Mutating a minibinder against a DUF2017 family protein

A methionine, second from the end of the target's chain, offers a greasy patch between an arginine and an aspartate. It belongs to a DUF2017 family protein from an Acidimicrobiales bacterium, paired here with an 84-residue helical minibinder. All structures and all shifts in binding are computed, and none has been checked by experiment.

Target sequence: MFGRRVRRHRSGNYTLRIDDQERLLLEHLIPQLRELLMATGPSGAVPEAARRLFPVAYVDEENLEAEYQSLMRDDLLRRRLEQLELLEETLTRDQVSEEELDAWIGAVNDLRLVLGTRLDVSEEDPPALDPTDPDSAPYAVYLYLGDLLGELVAARMD

Starting binder: SEELEKLKKEAGELVVKYVGQGDPEILEKAYEAMKKIIKKFKENGFIDEARKIFKIAAKYIFAGNPEMKKKAKELVKEELGEDN

Co-folded model of the target and the binder:
């Protein structure tokens, strides 16, 4: 079932039901992503936690890959920072526009990819939660972000 | 309809699984999975719904790979037609 947190309103906007605990979690994560993105400069190395945000476009084509990165990296970085900023600005709202929802999708996914990199999990190699392991909490956050992303995407596709 | 909602859920799960992936091998898997789900929409007669859904899905899944994005957009056009 889609749409428990996120529903399309007849106005074309989207209703968000993000509770206080979810909001606080996102508020905690946003500065960490911003710091990571700000550390990724055009000439600097991509931090390990951000590697999934700057994927290889041309495997085994070194010259094409270098050209792609030189042309696209700055634009991708700017777009991700803009999306994150818009997520932060709208975090407490009960309704968002389609453009704002698109920013939620992008920024929540960026948070998920960074966390997935740090935890060494992905959709191809997902975490298995062990409720008896106190170290399972970060994996639960990863799965929560995937859940939220799924609801955002479902609402956007409605 | 219940079938349309099931297919929408399947499409959304595809997007969540593959969004933000840039690895061409992973994106080829996403492309093939997208083709399979498009076929299910077509078999149920949900052409207009699929067109809208997969234009959005392709935007998110292939955002980081221009060649694959173009290929995915052409697939949507070929399989589901253009907007009216």
């Amino acid at each position: 079932m889609f749409g428990r947190r996120v529903r399309r309103h007849r106005s074309g906007n989207y209703t968000l039901r993000i509770d206080d605990q979810e909001r606080l979690l996102l508020e905690h994560l946003i500065p960490q992503l911003r710091e990571l993105l700000m550390a990724t400069g055009p000439s600097g190395a991509v931090p390990e936690a951000a590697r999934r945000l700057f994927p290889v476009a041309y495997v085994d084509e070194e010259n094409l890959e270098a050209e792609y990165q030189s042309l696209m990296r700055d634009d991708l970085l700017r777009r991700r920072l803009e999306q994150l900023e818009l997520l932060e600005e709208t975090l407490t709202r009960d309704q968002v526009s389609e453009e704002e929802l698109d920013a939620w999708i992008g920024a929540v996914n960026d948070l998920r990819l960074v966390l997935g990199t740090r935890l060494d999990v992905s959709e191809e190699d997902p975490p298995a939660l062990d409720p008896t392991d106190p170290d399972s909490a970060p994996y639960a956050v990863y799965l929560y972000l995937g859940d939220l992303l799924g609801e955002l995407v479902a609402a956007r596709m409605d | 309809s219940e079938e349309l909602e099931k297919l929408k859920k399947e499409a959304g799960e595809l997007v969540v699984k593959y969004v933000g992936q840039g690895d061409p091998e992973i994106l080829e898997k996403a492309y093939e999975a997208m083709k399979k789900i498009i076929k299910k929409f077509k078999e149920n007669g949900f052409i207009d719904e699929a067109r809208k859904i997969f234009k959005i899905a392709a935007k998110y899944i292939f955002a980081g790979n221009p060649e694959m994005k173009k290929k995915a957009k052409e697939l949507v056009k070929e399989e589901l037609g253009e907007d009216n």

At the start, binder V15, I53 and I56 gather around that methionine, target M157. Binder K8 and K59 form salt bridges with target D158 and D102, respectively.

Round 1 tries P66L, and predicted binding is unchanged. The proline, in binder helix 4, rests against target Y68, while leucine finds no lasting partner. That contact appears to matter little, and the mutation is not kept.

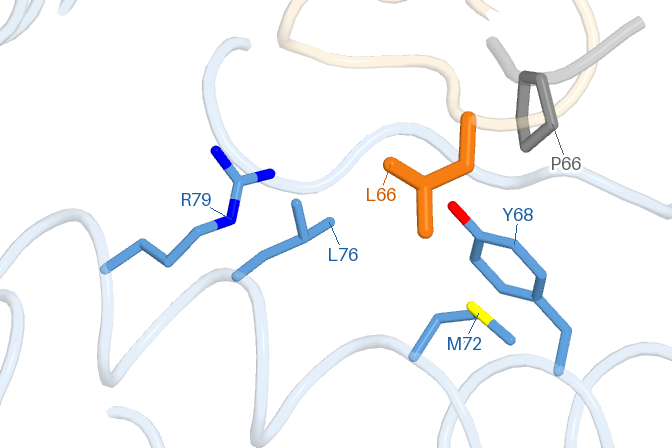
P66L near target Y68, M72, L76 and R79, with the old side chain gray, the new one orange and target residues blue. The close-ups each come from a single predicted structure, whose polar contacts are dashed; the text counts only contacts that most of the models share.

Round 2 combines K29G+Y60M, which comes out about even in silico. K29 in helix 2 only grazes target E124, and glycine loses that touch. In helix 3, methionine preserves the packing of Y60 against target I105 but gives up its hydrogen bond to D102. That bond may be dispensable, though the paired mutations could mask each other. Neither is retained.

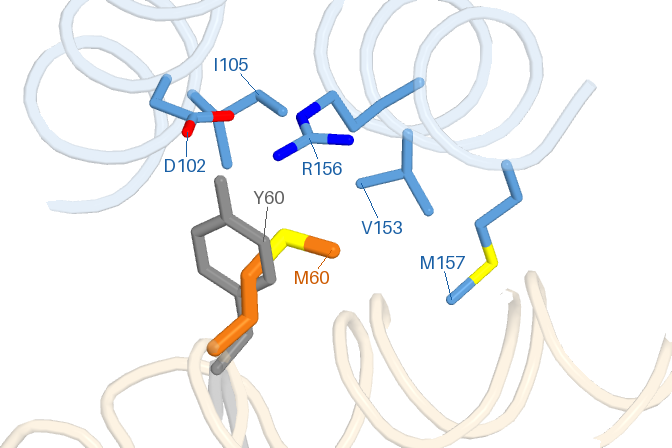
Y60M with target D102, I105, V153, R156 and M157.

In round 3, I56K is expected to hurt. The helix 3 isoleucine lies against target R156 and M157. Lysine still meets M157 and hydrogen-bonds to the R156 backbone, but brings a positive charge close to that arginine. The pose shifts: binder Y60 reaches M157, while K8 loses its salt bridge and V16 loses its hold on target R112 and L149. Repulsion is a plausible cause, and isoleucine stays.

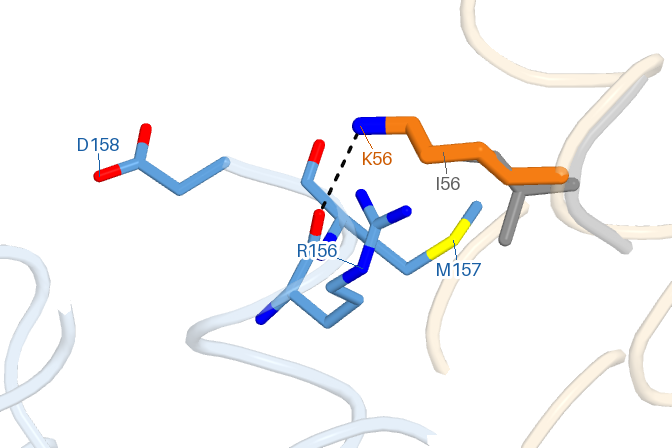
I56K beside target R156, M157 and D158.

E67D, in round 4, makes no real difference to the score. The helix 4 glutamate leans on target Y58, and the shorter aspartate has no steady contact. This contact also seems to contribute little, and the starting design stands.

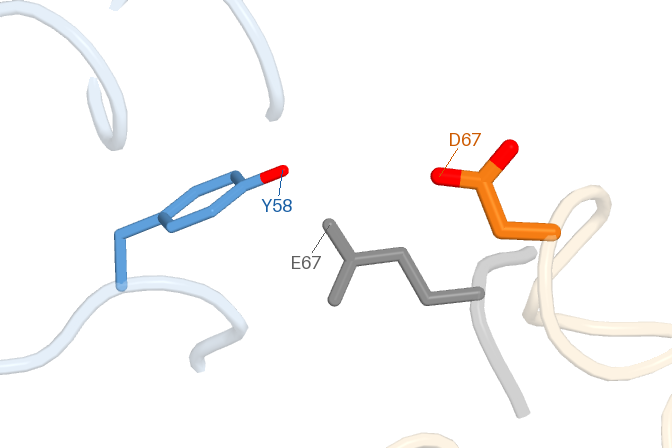
E67D and target Y58.

With K29I in round 5, predicted binding holds level. Isoleucine drops the faint contact with target E124, and elsewhere binder K52 comes near the like charge of target R8. Position 29 looks peripheral, and lysine remains.

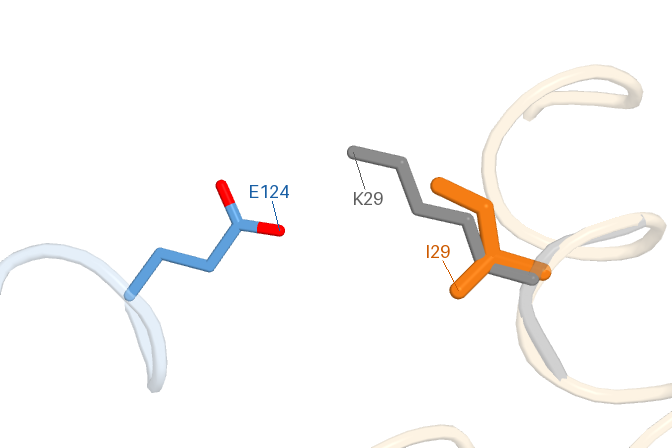
K29I and target E124.

Round 6 introduces G12E, which outperforms the starting design in silico. The helix 1 glycine hardly reaches target V153 and M157, whereas glutamate packs against A154. It gains no salt bridge, so the benefit may come from filling space, or from steadying the helix, which glycine does poorly. This becomes the best design so far.

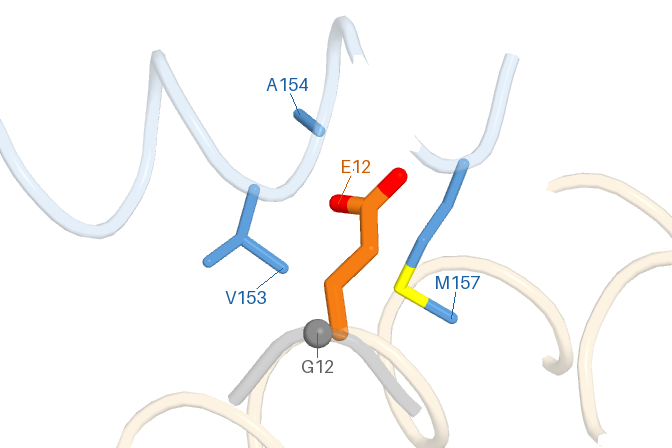
G12E facing target V153, A154 and M157.

Round 7 pairs K8R+K59I and is inferior by the score. In helix 1, arginine only brushes target M157 and D158, without the lysine's salt bridge. In helix 3, isoleucine escapes the nearby charge of target R156 but forfeits the bridge to D102. The lost ion pairs probably explain the drop, though their shares cannot be separated. Both lysines stay.

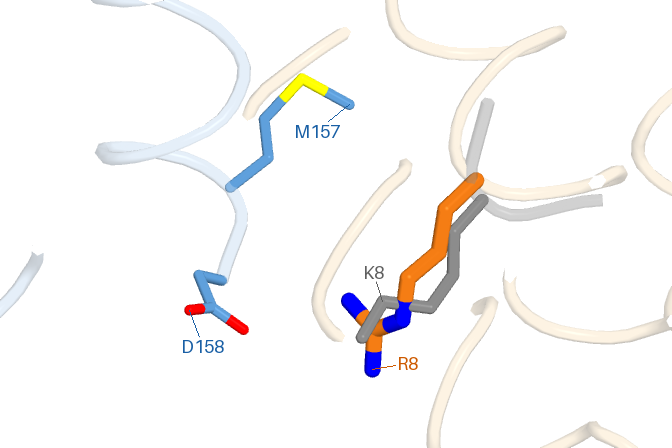
K8R next to target M157 and D158.

G64D+K73L, in round 8, is expected to help. Loop residue G64 by now only skims target Y68, while aspartate packs against L76 and forms a salt bridge with R80. Position 73, in helix 4, has no stable target contact as either lysine or leucine. An acid meeting an arginine is the more visible explanation, but neither mutation is tested alone. Both join G12E in the best design so far.

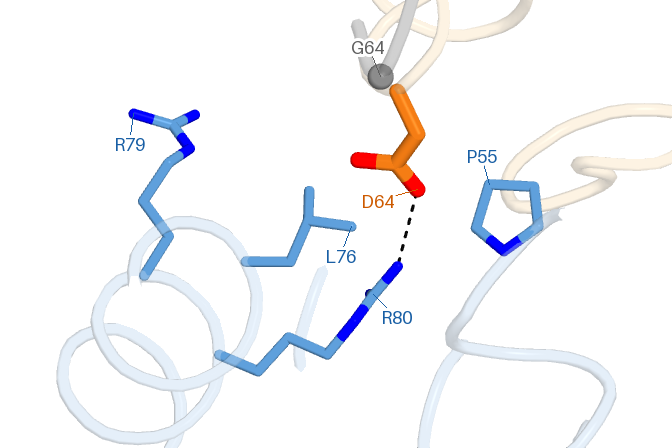
G64D among target P55, L76, R79 and R80.

Round 9 tests E12Y, and the score stays about where it was. Tyrosine keeps the contact with target A154 and adds F2 and M157. Elsewhere, binder V16 gains packing on target L149 and D64 a backbone hydrogen bond to Y68, while binder Y60 stops packing on D102. The broader contact brings no net predicted gain, so glutamate remains.

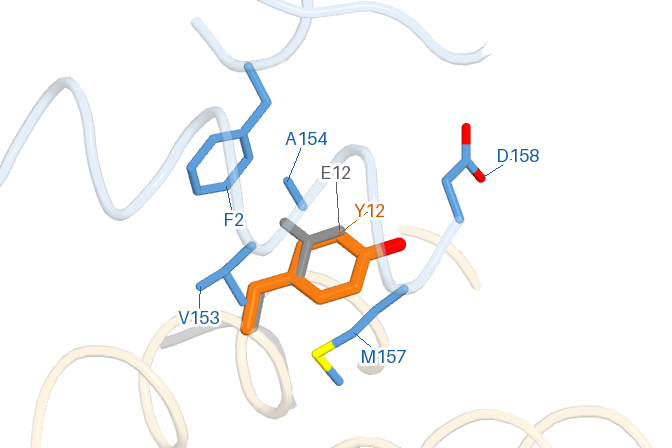
E12Y with target F2, V153, A154, M157 and D158.

In round 10, G22D sharply reduces predicted binding. This loop glycine sits lightly against target R52, P55 and V56, and aspartate packs on P55. The contacts alone do not explain so large a loss. The loop may need glycine's backbone freedom, or a charge may sit poorly against proline. Glycine is kept.

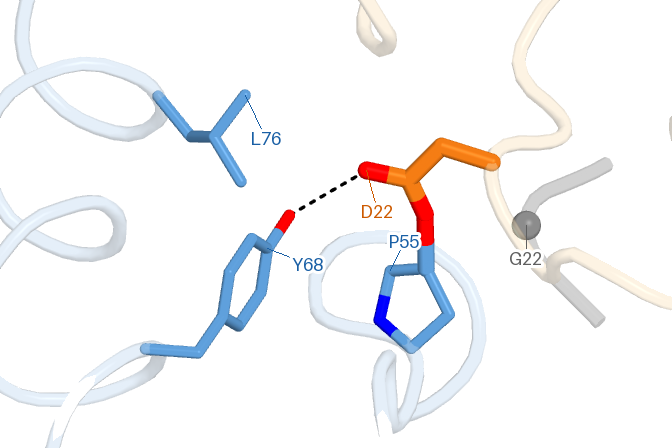
G22D near target P55, Y68 and L76.

E12F, in round 11, underperforms badly in silico and is discarded. Where glutamate touches target A154, phenylalanine touches F2, A154 and M157, just as tyrosine does, so these contacts cannot account for the gap between the rings. One possibility is that a large side chain here needs a polar tip, which glutamate and tyrosine both have.

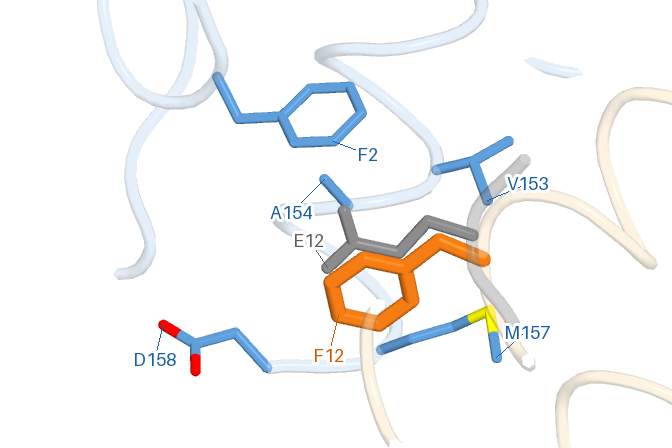
E12F with target F2, V153, A154, M157 and D158.

Round 12 brings D23I, with predicted binding essentially unchanged. The loop aspartate scarcely meets target P55, and isoleucine packs against it. A nonpolar side chain suits proline, but the added contact earns nothing evident and is not carried forward.

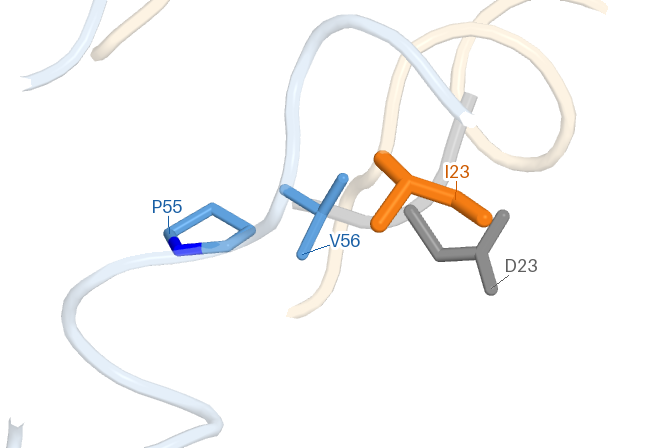
D23I beside target P55 and V56.

G20W, in round 13, is far inferior by the score. The loop glycine lies in light contact with target R52, N109 and L113, while tryptophan packs against Q83 and G106 instead. The bulky ring probably disturbs a close approach that glycine allows, so G20 stays.

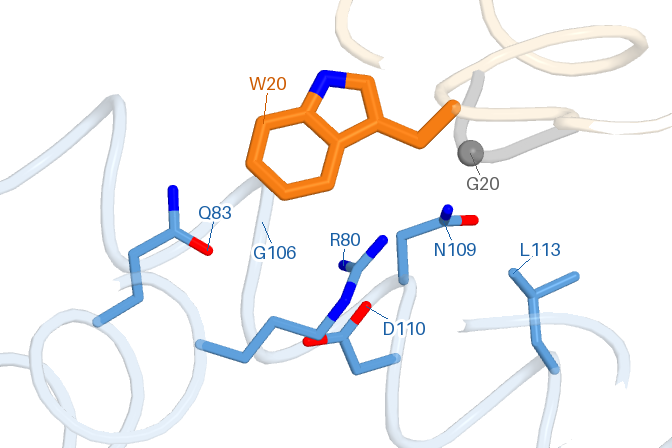
G20W amid target R80, Q83, G106, N109, D110 and L113.

Round 14 returns to I56K, now on the design carrying G12E+G64D+K73L, and it is expected to hurt severely. Lysine retains the isoleucine's contact with target M157 and hydrogen-bonds to the D158 backbone, while binder V16 picks up target L149. However, the new charge sits near both R8 and R156 of the target. As in round 3, repulsion seems to outweigh a backbone hydrogen bond, and the mutation is dropped.

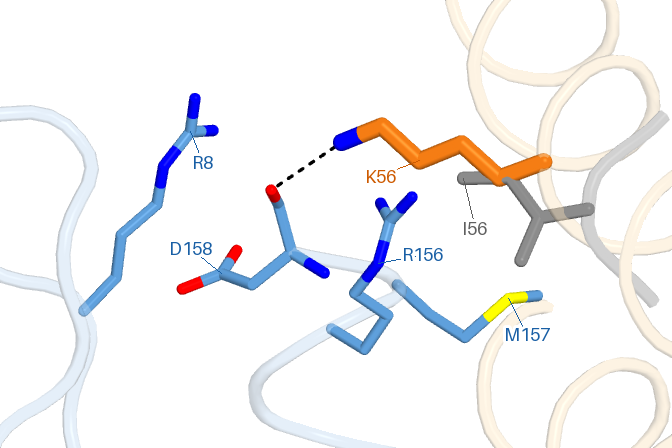
I56K with target R8, R156, M157 and D158.

In round 15, Y60F improves predicted binding and is kept. The helix 3 tyrosine at this stage hydrogen-bonds to target D102 and R156 and packs against both, as well as I105. Phenylalanine loses the hydrogen bonds and keeps the packing. The hydroxyl may not repay the cost of shedding water, which would also fit the even result when methionine replaces tyrosine in round 2.

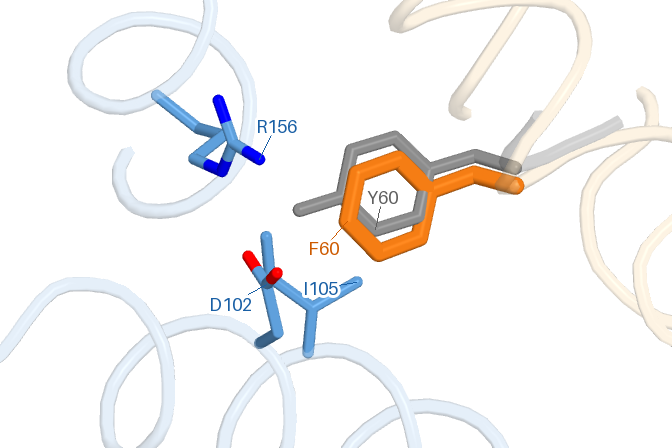
Y60F against target D102, I105 and R156.

The best design overall carries G12E+Y60F+G64D+K73L. It far outperforms the start in silico, and its interface is predicted with confidence.

Final binder: SEELEKLKKEAEELVVKYVGQGDPEILEKAYEAMKKIIKKFKENGFIDEARKIFKIAAKFIFADNPEMKKKALELVKEELGEDN

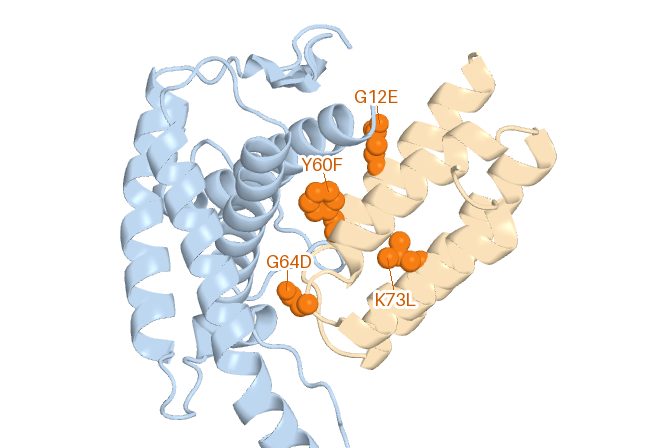
The final complex, with the target pale blue, the binder pale orange and side chains that differ from the start as orange spheres.

The predictions favor a nonpolar center, with binder V15, I53 and I56 around target M157, and F60 against D102, I105 and R156. Binder V16 and V19 add packing and backbone hydrogen bonds to target R112 and N109, respectively, and P24 covers the target loop at V56, A57 and V59, though these positions and V15 and I53 are never varied. Around the center, the modelled interface prefers complementary charges: binder K8 with target D158, K59 with D102, and D64 with R79 and R80, each tested only alongside another mutation. Position 12 does well with glutamate against target A154, or about equally with tyrosine. The predictions argue against lysine at 56, phenylalanine at 12, and replacing the loop glycines with tryptophan at 20 or aspartate at 22, while the mutations tried at 23, 29, 66 and 67 make little difference.